The target is a DUF5335 family protein from an unclassified Colwellia, possibly a single domain of it.

Target sequence: MTKYEIEPFNWQYLLNQLSIELENKTIHVEIIGESIGDLFKARDMTLIELIYDNKKDTVKIVCDHLVHLIKSPLTISFQQDQGVMNAIEILDDNVKKNVVKFKDPFLVPRP

Starting nanobody, numbered sequentially along the chain: QVQLVESGGGLVQPRGSLRLSCAASGFTGSILFMSWYRQAPGKEREMVSTIFTRDGETNYSDSVKGRFTISRDNAKNTVYLHMNSLKPEDTAVYYCNALTFYGDPWGQGTQVTVSS

Backbone model:
């Protein structure tokens, strides 16, 4: 498993481009606290939109039954296994991991 | 991973021309766009030009518009910077950069010197 921590000035472009690749994909959202473990899980969500708004310093995750806002992210990373992307990890300013997992990991961008 | 190797730098007279090359290897299908940056002594690294993989759109900094042209040879996975009407202020180390979903690698740089 390899993690790519994205430079902050690329957050908006990379997330917005990845959102196009992930439109209508099935995802899971998990929020993990530093000392407590799982704080929140939502499974089998259909992703509508995943963006970073640099003016508001906010990641917005829009699914069919969930809108999740992550303000003031500290890091944004893409996770892969053997060249196939499987998750996005966003560390927020309260040191919680916000993890977007892809139900069906795939090569990005598609060939 | 993607690896980048620049070439084509050198010493050139004012108003002269030079062509830089950036050869990409590895998982080049992952590249979203490629850019040329430059850094003069004592100055911050600045964007020069960008070319987008999917549609071939190009962007230029104001300081090089009309003088520099970025182009791509898809068969060779190589991006070129054609520099014309060179000025002493174009003297810098020129770096190639690629943005991908898996990393944003840099080349090692190639020196361009425009003599006065």
């Amino acid at each position: 498993m390899t993690k790519y921590e994205i430079e902050p000035f690329n957050w908006q472009y990379l997330l917005n481009q990845l959102s196009i690749e992930l439109e209508n994909k099935t995802i899971h959202v998990e929020i993990i606290g530093e000392s407590i473990g799982d704080l929140f899980k939502a499974r089998d969500m259909t992703l509508i939109e995943l963006i970073y708004d640099n003016k508001k310093d906010t990641v917005k995750i829009v699914c069919d039954h969930l809108v999740h806002l992550i303000k003031s992210p500290l890091t944004i990373s893409f996770q892969q296994d053997q060249g196939v992307m499987n998750a996005i990890e966003i560390l927020d300013d309260n040191v919680k991991k916000n993890v977007v997992k892809f139900k069906d990991p795939f090569l990005v961008p598609r060939p | 991973q993607v690896q980048l190797v620049e070439s084509g730098g050198g010493l050139v007279q004012p108003r002269g021309s030079l062509r830089l090359s950036c050869a990409a290897s590895g998982f080049t299908g992952s590249i979203l766009f490629m850019s040329w940056y430059r850094q003069a002594p004592g100055k911050e690294r600045e964007m020069v030009s960008t070319i987008f993989t999917r549609d071939g759109e190009t962007n230029y900094s104001d300081s090089v518009k009309g003088r520099f042209t970025i182009s791509r040879d898809n068969a060779k996975n190589t991006v070129y910077l054609h520099m014309n009407s060179l000025k002493p202020e174009d003297t810098a180390v020129y770096y190639c950069n690629a943005l991908t979903f898996y990393g944003d690698p840099w080349g090692q740089g190639t020196q361009v010197t425009v003599s006065s």

Nothing here was tested in an assay, and all structures and effects on binding are a model's predictions.

The first step is Y102Q, in the binder's CDR3, and predicted binding is much weaker. Y102 lies against the target's Q80, M85 and V108 and hydrogen-bonds to the backbone of V108. Glutamine leaves no reliable pose to inspect, but losing the broad aromatic ring is a plausible cause.

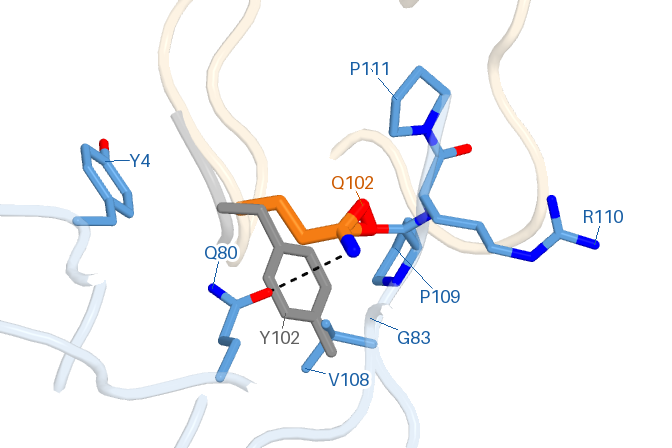
Y102Q near target Q80, V108 and P109, with the old side chain gray, the new one orange and target residues blue. In every panel, a dashed line is a polar contact in that particular model; the description keeps to bonds found in a majority of the models.

Next, L99V, F101V and D104A go together into CDR3. Predicted binding is far weaker. L99 rests on the target's N10, Y13 and L14, F101 sits in a largely hydrophobic patch that includes L14, L18, F78, M85 and V108, and D104 only grazes the target. The variant has no dependable pose. Valines may be too short to fill these sites, though no single swap can be blamed.

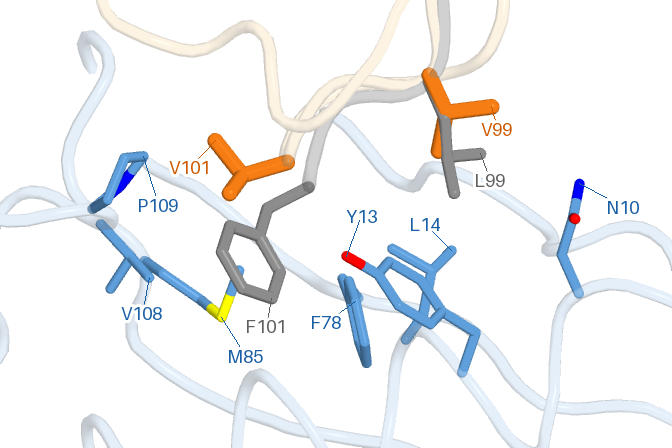
L99V and F101V laid onto the earlier pose, near target Y13, L14, M85 and V108.

With F33A, in CDR1, predicted binding is stronger. F33 leans on the target's Y13, whereas alanine makes no lasting contact, and the binder's R54 gains a hydrogen bond to target Q17. The ring may have been crowding the helix that carries Y13 and Q17. This design becomes the current lead.

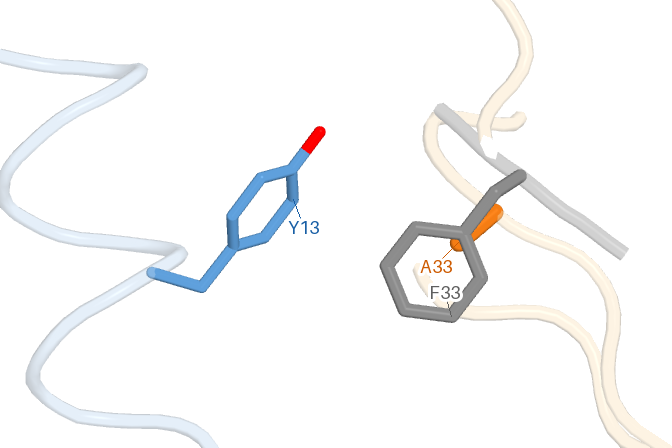
F33A beside target Y13.

Y102L makes predicted binding weaker. Leucine keeps the target's Q80 and V108 and reaches G83, but gives up M85 and the backbone hydrogen bond. Next door, the binder's F101 trades V108 for F106. Hydrophobicity alone seems not to replace tyrosine, so Y102 stays.

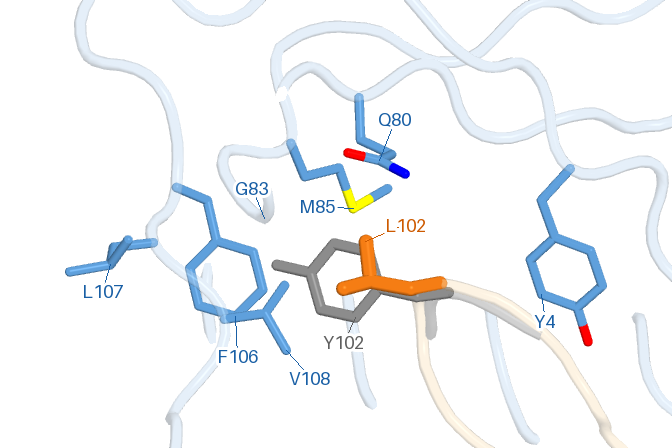
Y102L among target Q80, G83, M85 and V108.

Y102Q returns, now alongside A33, and predicted binding is again much weaker. Glutamine touches only the target's V108, losing Q80, M85 and the hydrogen bond. A new bond from the binder's F101 backbone to Q80 does not make up for this. Tyrosine's advantage over both replacements probably lies in offering a flat packing surface and a hydrogen-bonding group together.

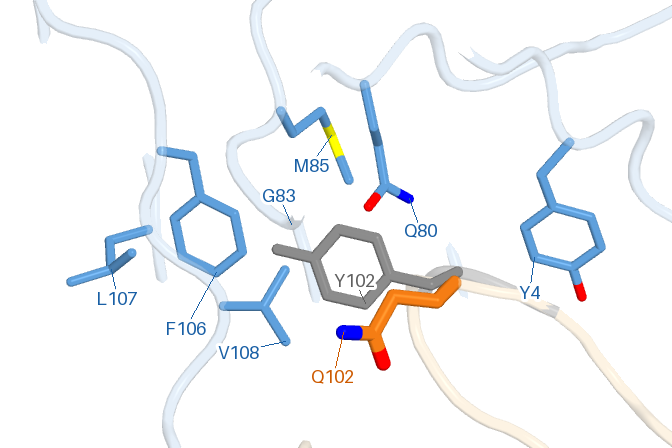
Y102Q near target Q80, M85 and V108.

The next step combines G29S in CDR1, T53N in CDR2 and F101W in CDR3, and predicted binding is stronger. Position 29 still just brushes the target's P109, and position 53 still has no stable contact. W101 keeps L18, M85 and V108, adds F106 and bonds through its backbone to Q80, while leaving L14, Q17, F78 and P109.

The pose also moves. The binder's F27 meets target P111, Y37 meets F9, and N97 hydrogen-bonds to N10, while Y102 loses M85 and its bond to V108. Tryptophan is the likeliest contributor, but this step cannot separate the swaps. All three enter the current lead.

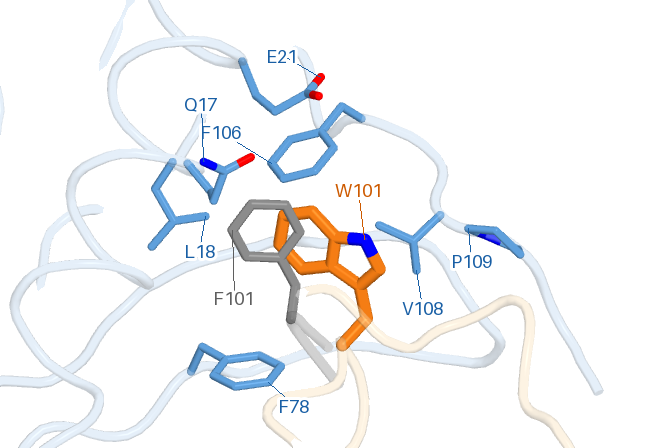
F101W near target L18, F106 and V108.

A33L gives stronger predicted binding and is kept. In the shifted pose, A33 already touches the target's Y13, and leucine does too, while the binder's Y102 loses P109. The contacts alone do not explain the gain. Leucine may cover Y13 more fully than alanine without the rigid bulk of the original phenylalanine.

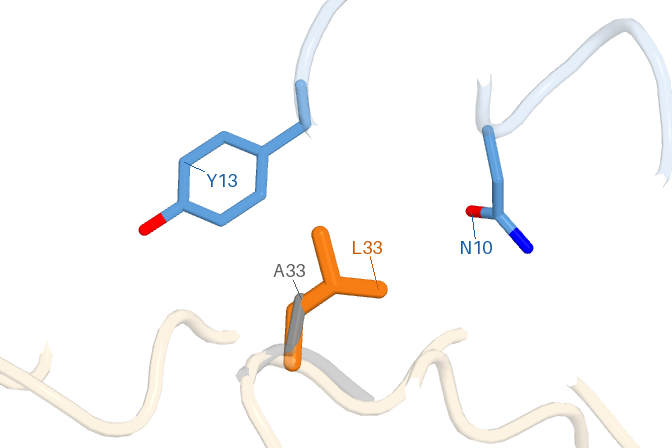
A33L beside target N10 and Y13.

Reversing an earlier swap with W101F leaves predicted binding far weaker. Phenylalanine holds on to the target's Q17, L18, F106 and V108 and picks up L14, but loses M85 and the backbone bond to Q80. The pose shifts, separating the binder's F27 from P109, L99 from I6 and Y102 from Y4. This isolates the value of W101 in the current lead, where its larger ring system seems to seat the whole loop.

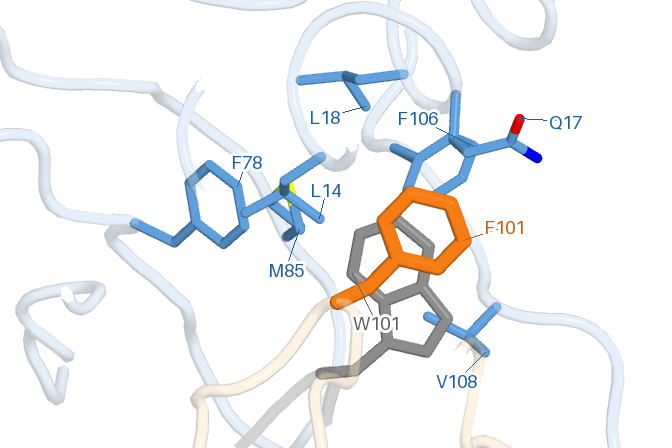
W101F among target L14, L18, M85, F106 and V108.

In CDR2, F52W makes predicted binding stronger. F52 contacts only the target's Y13, while tryptophan extends along the helix to N16 and Q17. The binder's T50 also gains Y13, R45 gains F9, and R54 hydrogen-bonds to N16, although N97 loses F9 and Y102 loses V108. The wider ring probably suits this stretch because it spans neighboring helical turns. W52 joins the current lead.

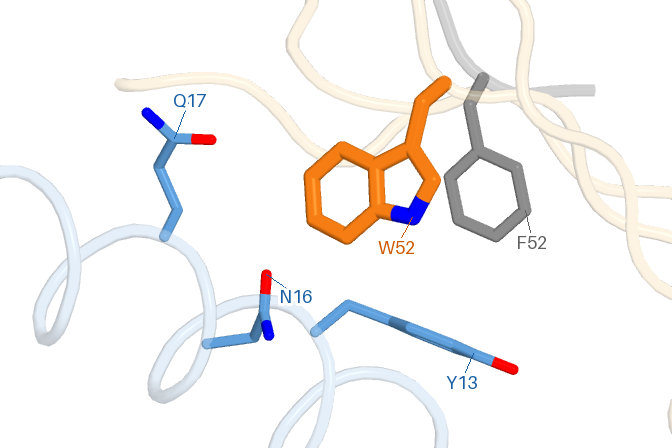
F52W along target Y13, N16 and Q17.

Predicted binding is much weaker with S29I, in CDR1. Serine skims the target's P109, isoleucine packs against it, and the binder's Y102 gains P109 too. These added contacts do not account for the loss. A bulky hydrophobic residue may disturb the loop's shape, and S29 is retained.

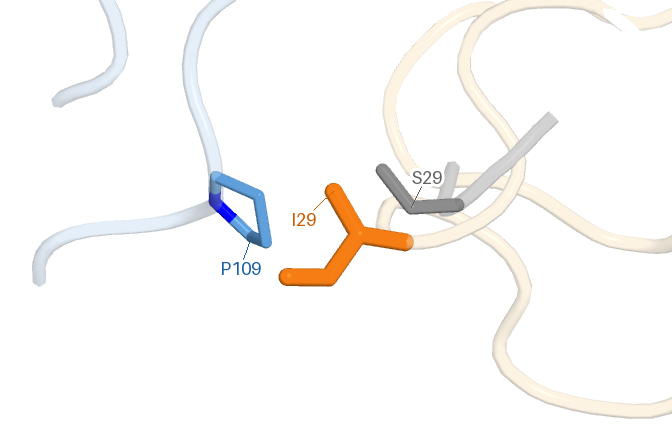
S29I beside target P109.

Nearby, F27L leaves predicted binding about the same. F27 covers the target's P109, R110 and P111 at the end of the chain. Leucine keeps R110 and P111, while the binder's S29 and Y102 take up P109, and Y102 regains V108. Neighbors appear to compensate for the missing ring. The current lead keeps F27.

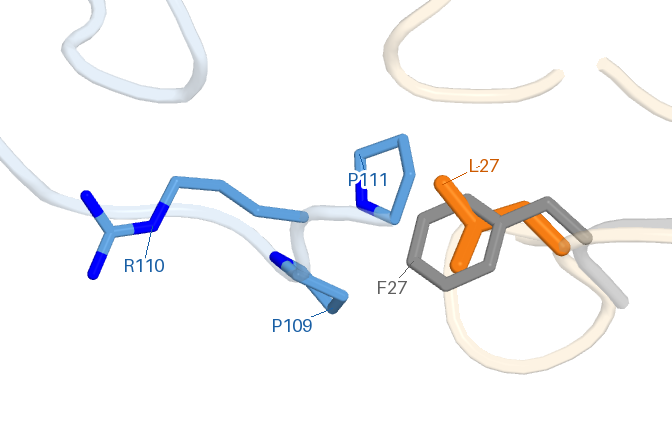
F27L against target P109, R110 and P111.

D104S, in CDR3, yields weaker predicted binding. D104 now fits against the target's I6 and E7 and hydrogen-bonds to N10 and the E7 backbone. Serine hardly reaches E7 or N10. Although the swap removes a negative charge close to the acidic E7, the hydrogen bonds and packing apparently outweigh that repulsion.

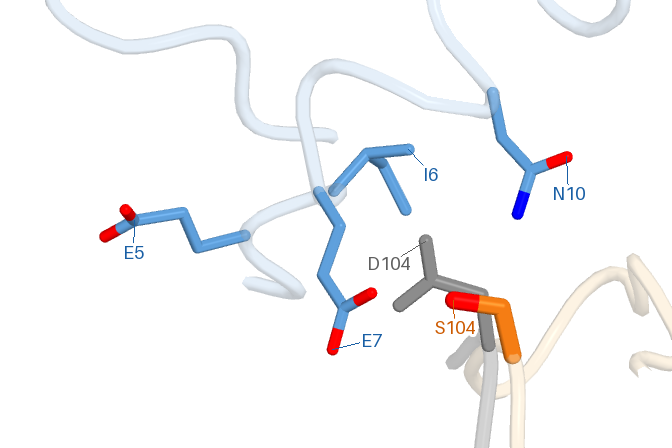
D104S near target I6, E7 and N10.

Predicted binding is essentially unchanged by T100S. Either residue makes only a glancing contact with the target's F78, and the binder's Y102 gains V108 and P109 with no evident benefit. Threonine's extra methyl seems to matter little at this CDR3 position, and the swap is not adopted.

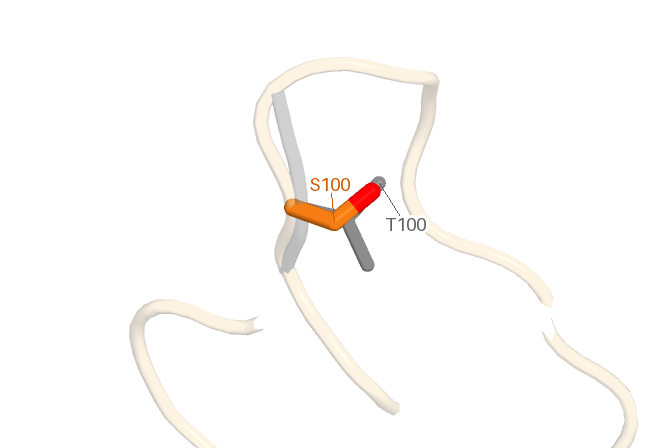
T100S, with no target residue close enough to be drawn.

S29T also leaves predicted binding about level. Like serine, threonine only grazes the target's P109. Since threonine and isoleucine both branch at the beta carbon, isoleucine's penalty more likely reflects its greater size or lack of a hydroxyl. S29 remains.

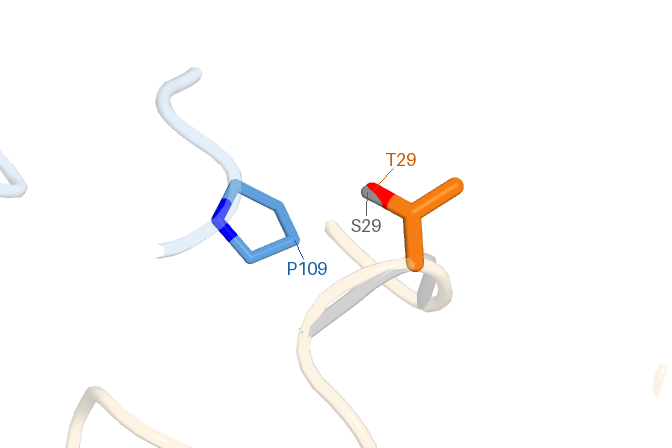
S29T beside target P109.

With D104W, predicted binding is far weaker. Tryptophan lies on the target's Y4, abandoning I6, E7 and N10 along with aspartate's hydrogen bonds. The binder shifts, gaining contacts such as M47 with target F9 and W52 with L14, but pulling L32 from Q17, R45 from F9 and T50 from Y13. As with serine, the polar anchor is lost, and here bulk probably displaces the binder as well.

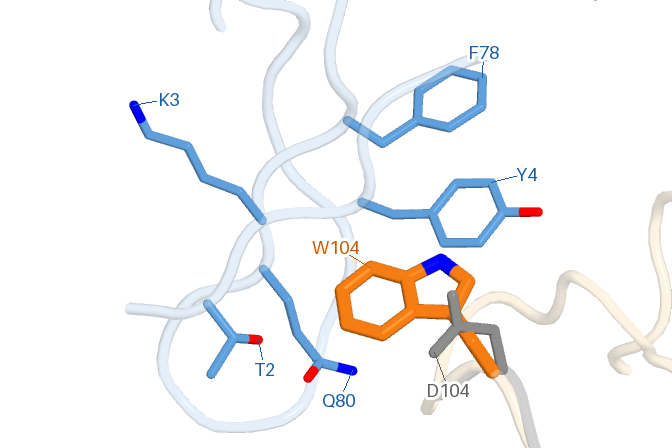
D104W near target K3, Y4 and F78, with the old binder laid onto the new pose.

Combining L99F, G103D and D104N in CDR3 makes predicted binding much weaker. L99 nestles among the target's I6, N10, Y13 and L14, G103 passes lightly by Y4, I6 and F78, and D104 bonds to E7 and N10. No trustworthy pose emerges for the variant. Crowding at 99, a charge in place of flexible glycine, or altered hydrogen bonding at 104 could each be responsible.

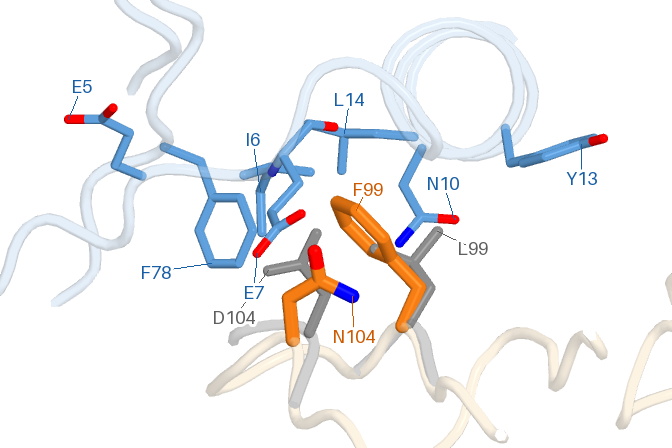
L99F and D104N laid onto the earlier pose, near target I6, E7, N10, Y13 and L14.

The best design overall carries G29S, F33L, F52W, T53N and F101W. Its predicted binding is far stronger than that of the starting nanobody, and its interface is modelled with confidence.

Final sequence: QVQLVESGGGLVQPRGSLRLSCAASGFTSSILLMSWYRQAPGKEREMVSTIWNRDGETNYSDSVKGRFTISRDNAKNTVYLHMNSLKPEDTAVYYCNALTWYGDPWGQGTQVTVSS

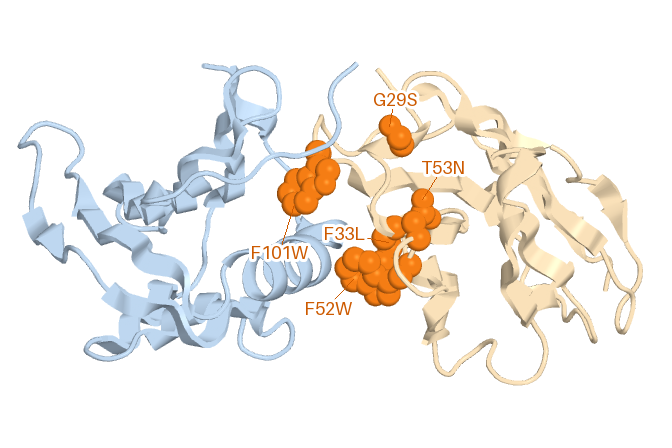
The whole final complex, with the target pale blue, the binder pale orange and side chains that differ from the start as orange spheres.

For this target, the predictions favor a CDR3 with tryptophan at 101, filling the patch around the target's L18, M85, F106 and V108, and tyrosine at 102, which ends up against Y4, Q80 and P111 and bonded to the P109 backbone. Aspartate is preferred at 104, bonding to N10 and the E7 backbone despite the nearby like charge. L99 is central too, though it was changed only in combination with other swaps.

Along the target's helix, the predictions favor tryptophan at binder position 52 and a medium-sized aliphatic residue, leucine, at 33, both on Y13. R54 adds hydrogen bonds to N16 and Q17, and framework residues Y37, R45 and W106 gather around target F9. At the edges, position 27 accepts phenylalanine or leucine, and positions 29 and 100 accept serine or threonine. The predictions argue against a smaller ring at 101, leucine or glutamine at 102, serine or tryptophan at 104, and isoleucine at 29.